# Side-chain requirements of a nanobody against an Abiotrophia rhodanese domain-containing protein

An alanine near the end of a helix distinguished this site on the target, a rhodanese domain-containing protein from Abiotrophia: two residues of the starting nanobody each lay against it and hydrogen-bonded to its backbone. All structures and binding outcomes described here were computed, and none was measured in an assay.

Target sequence: MRELADLRAVEDFKAQNPEGLVIDVRSQADYEEGHMEGALHHPEETILTDLADRDKTLPIAVYCNRGIKSRRVAQSLEAAGFSNIYNYTPGLKG

Starting nanobody: EVQLVESGGGLVQAGGSLRLSCVASGIEISNAVLAWYRQPPGNERDWVATIFRGLTFYADSVKGRFTVSRDNAKNTLYLQMNSLEPEDTATYYCWDVENDIWGQGTLVTVSS

Here is the predicted structure of the unmutated complex.
């Protein structure tokens, strides 16, 4: 996967990939308390099922609170054949 | 502790078949993200196939020839390899993606 080191990199990702997805992989409770503007919610437990029918070349950036859970998710997505995965390394609390 | 042990590798003629097994302990595989990777001699590990519940995913190079499956009662992941080619020669590893645990690998050699 590719790393997004800061919020500027996330904005560049969105600008370069208007059809790309930004995905919050935290719990429902965390997502409801606050999330990146425009982010979709797909928890770690369901994301492979939720995205099973999506184009595997679709640009996807994932994030969580500290970049650890989202790195695992990025690995699982790559192991499912997704070729254009980004991880927001700092997370919302880093 | 999670352990994965691969078996079933060996020497096979081109066009042949093998079934690899990966026996897991320390986890229940029914909800795990489990993958097969392979490392050709002198190369990096390449993704082969992944299973998660009822979903299966395959690399293009093996699609239609390889089938990943599991037996939850035996806590075992399988890779059925048909129509083997010399370029399938590699050490095959199973990987518990979420726990980042690898097996020791099992060698598959496909001769022409």

Residues were numbered sequentially along each chain, without an antibody scheme. The alanine was target Ala79, and its partners were binder Trp47 and Thr50. Elsewhere, the binder's CDR1 and CDR2 loops met target Leu48, while CDR3 covered target Gln75 and Ser76. Each mutant was made from, and compared with, the parent sequence, meaning the best binder up to that point.

## 1. Gly54Glu

Binder Gly54, in CDR2, had no consistent contact with the target. Introducing Gly54Glu increased the predicted affinity, and the mutant became the parent sequence. The glutamate found no regular partner either, so direct contacts did not explain the gain.

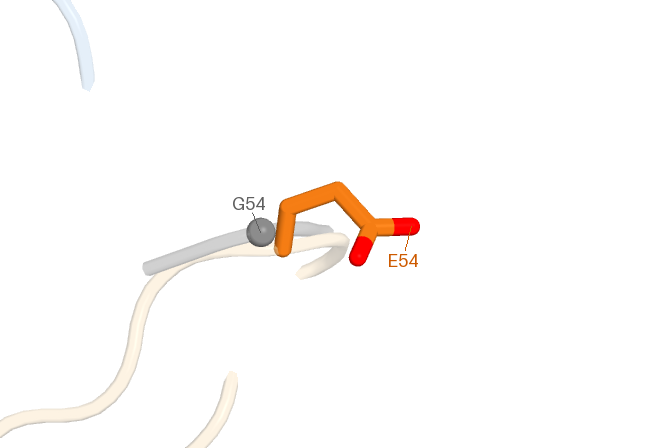
Gly54Glu, with the old side chain in gray and the new in orange; target residues, blue in the close-ups, were too distant to be drawn here. These views use one predicted model apiece and draw its polar contacts as dashes; some don't hold up in repeat predictions, and the text doesn't count them.

## 2. Phe57Tyr

Phe57Tyr added a hydroxyl to a CDR2 ring that rested on target Ala80. The consequence was greatly weakened predicted binding, and phenylalanine was kept. The complex could not be modelled reliably, but one possible reason was the cost of burying a polar group against a nonpolar surface.

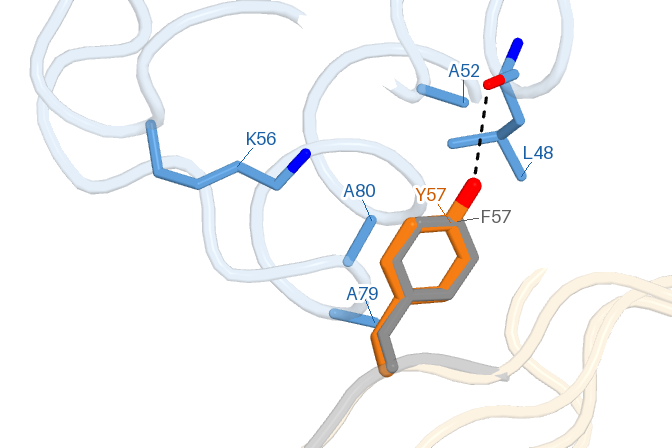
Phe57Tyr with target Leu48, Ala52, Lys56, Ala79 and Ala80.

## 3. Thr56Leu

Thr56Leu replaced a CDR2 residue that made no sustained contact with the target. Predicted affinity was roughly maintained, and the parent sequence stayed as it was. Leucine likewise did not engage the target, suggesting that its extra hydrophobic surface had nothing to cover.

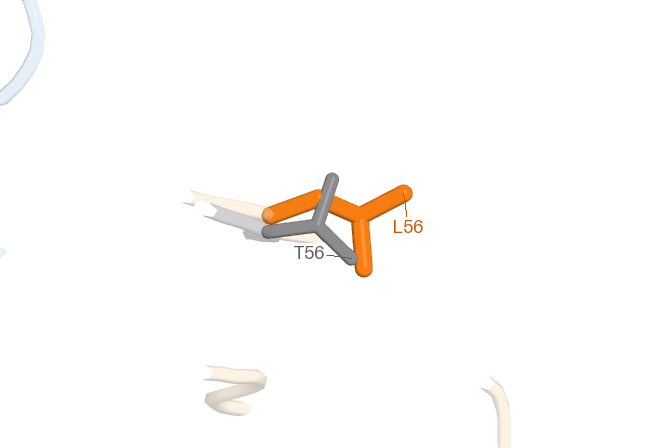
Thr56Leu, with no target residue near enough to be drawn.

## 4. Phe52Leu

Binder Phe52, in CDR2, lay against target Leu48. Phe52Leu sharply weakened computed binding and was discarded. No dependable arrangement of the complex emerged. Because leucine is also nonpolar, the loss implied that the shape of the flat ring mattered as well as its hydrophobicity.

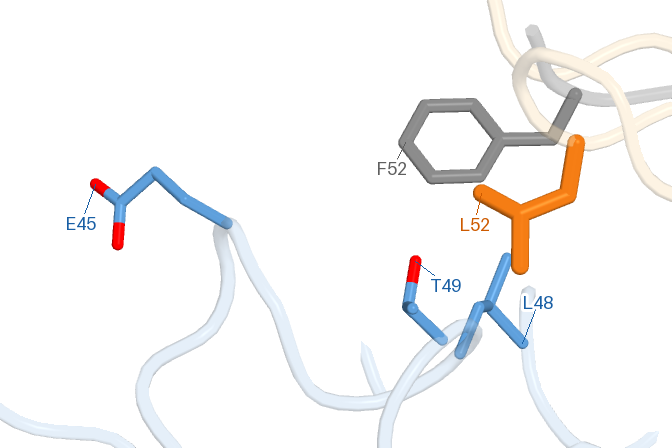
Phe52Leu laid onto the parent pose, with target Glu45, Leu48 and Thr49.

## 5. Phe52Trp

Phe52Trp enlarged the same ring over target Leu48. Introducing it greatly decreased the predicted affinity, so Phe52 remained. Tryptophan actually reached more of the target, touching Glu45 and Thr49 as well as Leu48. These contacts did not account for the loss, although the double ring may have been too bulky to sit comfortably.

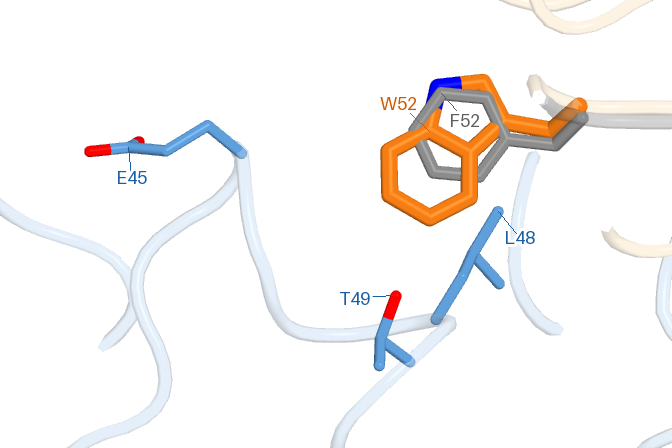
Phe52Trp with target Glu45, Leu48 and Thr49.

## 6. Arg53Tyr

Binder Arg53, in CDR2, only grazed target Glu45. The result of Arg53Tyr was much weaker predicted binding, and arginine was retained. The mutant could not be placed on the target with any certainty. Arginine may have supplied an attraction to the acidic Glu45, since opposite charges interact without close packing.

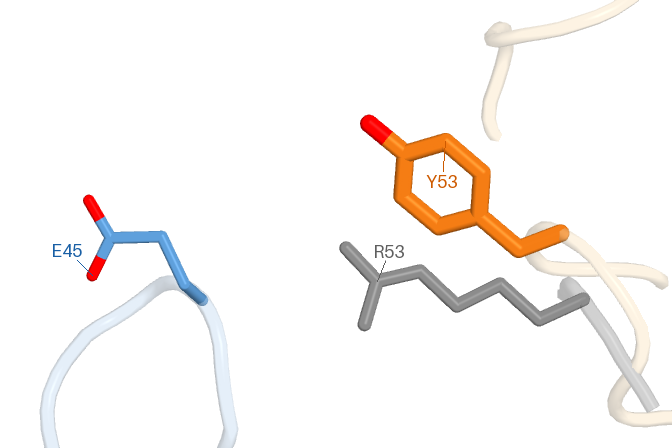
Arg53Tyr with target Glu45.

## 7. Glu98Tyr

Glu98Tyr removed a negative charge in CDR3 that sat near another, target Glu44. Predicted affinity improved, and the mutation joined Gly54Glu in the parent sequence. The tyrosine hydrogen-bonded to the backbone of target Glu44 and lay against that residue, Arg72 and Ser76. Relief of repulsion and the new contacts could both have contributed.

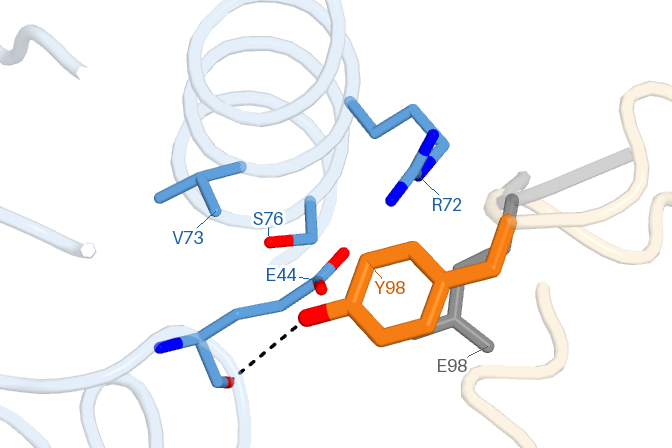
Glu98Tyr with target Glu44, Arg72, Val73 and Ser76.

## 8. Ala32Asp

Binder Ala32, in CDR1, had no regular partner on the target. Ala32Asp improved predicted binding and was carried forward. The aspartate made no lasting contact itself, but neighbouring Val33 now reached target Ser76. Meanwhile, binder Tyr98 lost its hydrogen bond and its contacts with target Arg72 and Ser76, remaining against Glu44. This mixed exchange gave no clear explanation for the gain, but suggested that those Tyr98 contacts were dispensable.

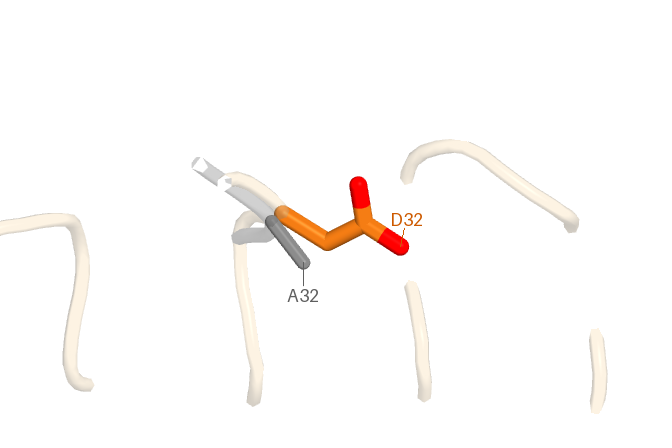
Ala32Asp, with no target residue within drawing distance.

## 9. Phe57Leu

Phe57Leu exchanged the ring on target Ala80 for a smaller, branched side chain. Introducing it decreased the expected affinity by a wide margin, and it was not adopted. Leucine still touched Ala80, but other contacts shifted. Binder Tyr37 and Trp95 met target Ala79, binder Leu55 moved from target Thr49 and Ala52 to Leu48, and binder Tyr98 left target Glu44. The ring may therefore have helped set how the whole nanobody sat.

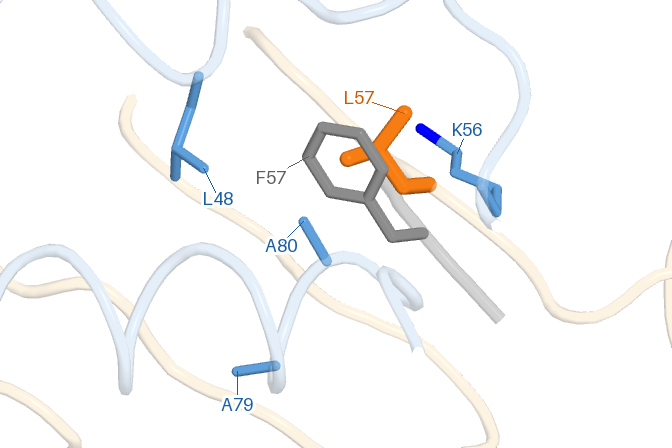
Phe57Leu with target Leu48, Lys56, Ala79 and Ala80.

## 10. Phe57His

Phe57His put a smaller, more polar ring at the position contacting target Ala80. The predicted consequence was severely weakened binding, leaving the parent sequence unchanged. No trustworthy model of the contacts was obtained. Aromatic character alone was apparently insufficient, and, as with tyrosine, polarity may have been the liability.

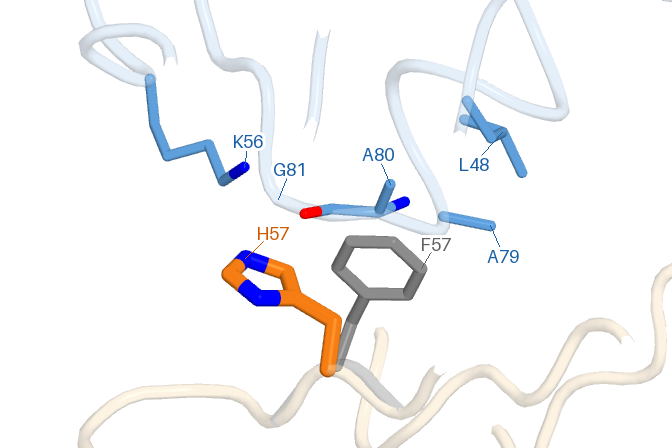
Phe57His laid onto the parent pose, with target Leu48, Lys56, Ala79, Ala80 and Gly81.

## 11. Leu55Ser

Leu55Ser shortened a CDR2 side chain that covered target Thr49 and Ala52. Computed affinity worsened, and leucine stayed. Serine only brushed those two residues. Binder Arg53 gained a hydrogen bond to the backbone of target Glu45, and binder Phe57 reached target Ala52, but these additions seemingly failed to repay the lost hydrophobic packing.

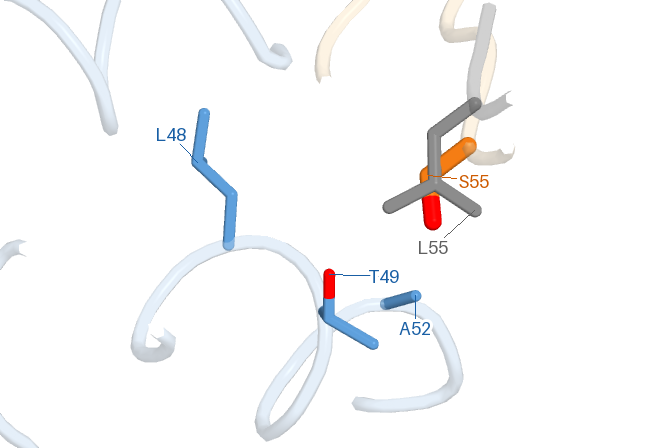
Leu55Ser with target Leu48, Thr49 and Ala52.

## 12. Phe52Pro

Phe52Pro replaced the aromatic partner of target Leu48 with a residue that constrains the backbone. The mutation greatly weakened modelled binding and was set aside. The position of the nanobody was left uncertain. Proline probably gave up the ring's packing and may also have distorted CDR2.

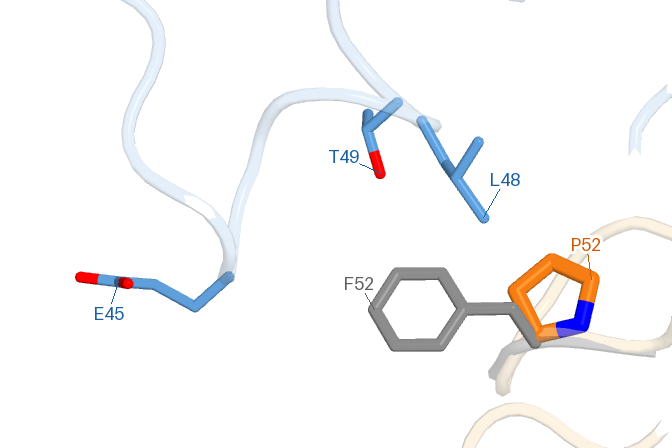
Phe52Pro laid onto the parent pose, with target Glu45, Leu48 and Thr49.

## 13. Thr50Asp

Binder Thr50, in CDR2, touched target Ala79 and hydrogen-bonded to its backbone. Introducing Thr50Asp steeply decreased the predicted affinity, so threonine was kept. No reliable complex was predicted. Ionized aspartate cannot donate a side-chain hydrogen bond, and its charge would probably have been costly to bury against the alanine.

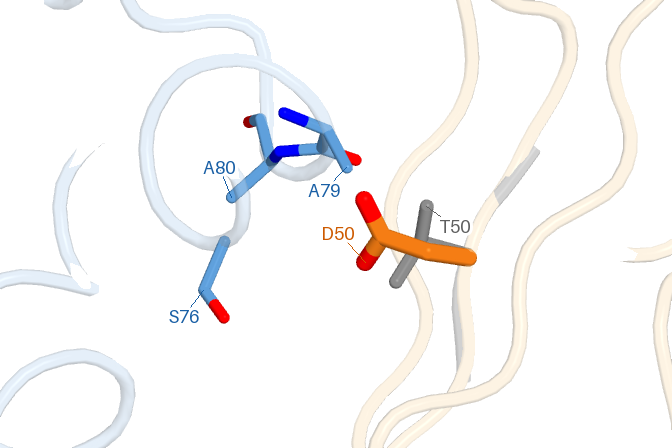
Thr50Asp laid onto the parent pose, with target Ser76, Ala79 and Ala80.

## 14. Phe52Tyr

Phe52Tyr added a hydroxyl to the ring resting on target Leu48. The result was essentially preserved predicted binding, and the parent sequence retained phenylalanine. Tyrosine kept the Leu48 contact and hydrogen-bonded to the backbone of target Glu45. Binder Leu55 also reached target Leu48, and binder Tyr98 regained target Arg72. These additions brought no clear benefit, and the tolerance most likely reflected the six-membered aromatic ring of unchanged size.

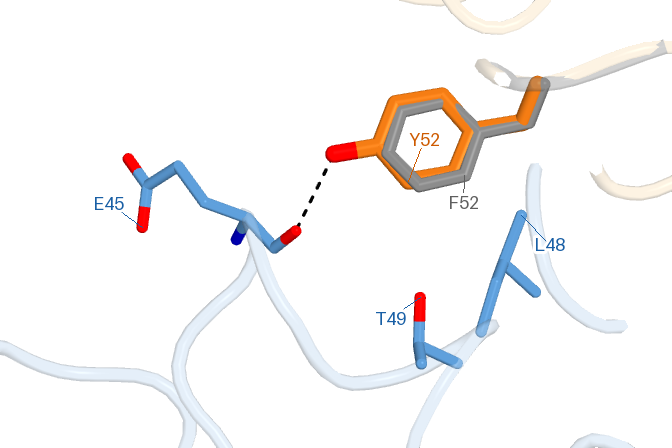
Phe52Tyr with target Glu45, Leu48 and Thr49.

## 15. Thr50Arg

Thr50Arg substituted a long, positive side chain for the threonine bonded to target Ala79. Expected affinity worsened drastically, and the mutant was dropped. Its binding geometry could not be established. Together with the aspartate result, this suggested a need for a compact, neutral residue able to bond to the target backbone.

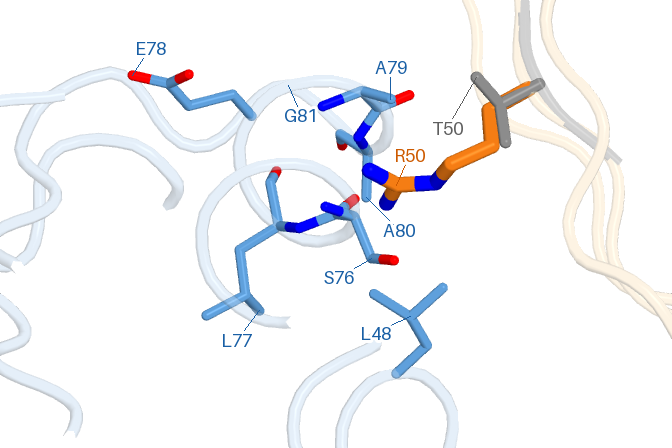
Thr50Arg laid onto the parent pose, with target Leu48 and Ser76 through Gly81.

## 16. Phe57Lys

Phe57Lys exchanged the ring against target Ala80 for a flexible, charged chain. The mutation heavily weakened predicted binding and was not retained. No well-defined complex resulted. Lysine presumably lacked the combination of flat shape and nonpolar surface that phenylalanine supplied.

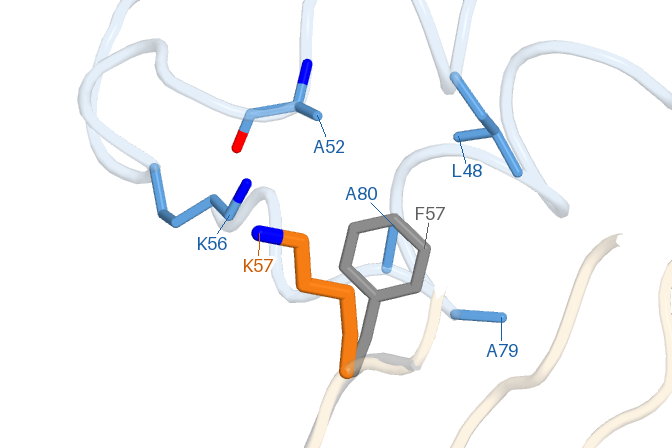
Phe57Lys laid onto the parent pose, with target Leu48, Ala52, Lys56, Ala79 and Ala80.

## The resulting design and the preferences of the site

The best design overall carried Gly54Glu, Glu98Tyr and Ala32Asp. It was predicted to bind far better than the starting nanobody, and its interface was modelled with confidence.

Final nanobody: EVQLVESGGGLVQAGGSLRLSCVASGIEISNDVLAWYRQPPGNERDWVATIFRELTFYADSVKGRFTVSRDNAKNTLYLQMNSLEPEDTATYYCWDVYNDIWGQGTLVTVSS

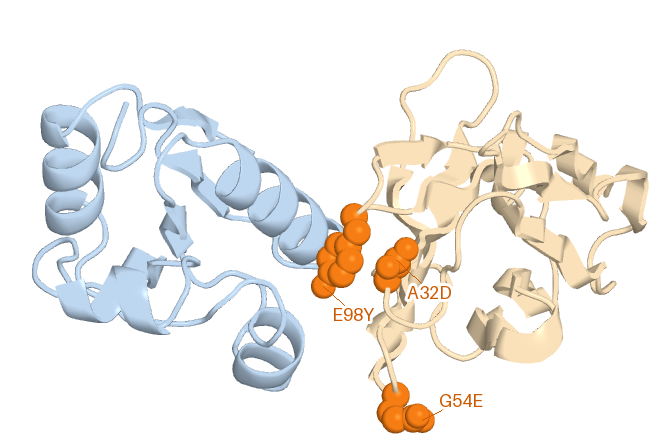
The final complex, with the target in pale blue, the binder in pale orange and the side chains changed by Ala32Asp, Gly54Glu and Glu98Tyr as orange spheres.

The predictions favored keeping the grip on the helix end, where binder Trp47 and Thr50 bonded to the backbone of target Ala79 and binder Phe57 covered target Ala80. Position 50 favored small, neutral threonine over a side chain of either charge. Position 57 strongly favored phenylalanine over tyrosine, leucine, histidine and lysine. Binder Val33, Trp95 and Val97 supplied further packing, although they, like Trp47, were never varied.

Around target Leu48, the predictions favored a single aromatic ring, phenylalanine or tyrosine, at binder position 52, and argued against leucine, tryptophan and proline. They also preferred arginine to tyrosine at 53, and hydrophobic leucine to serine at 55. Near target Glu44, they favored tyrosine at binder position 98 over a second negative charge. Acidic side chains were favored instead at binder positions 32 and 54, away from direct contact. The main changes to avoid, on these predictions, were reshaping the CDR2 side chains already seated on the target and placing charge against target Ala79 and Ala80.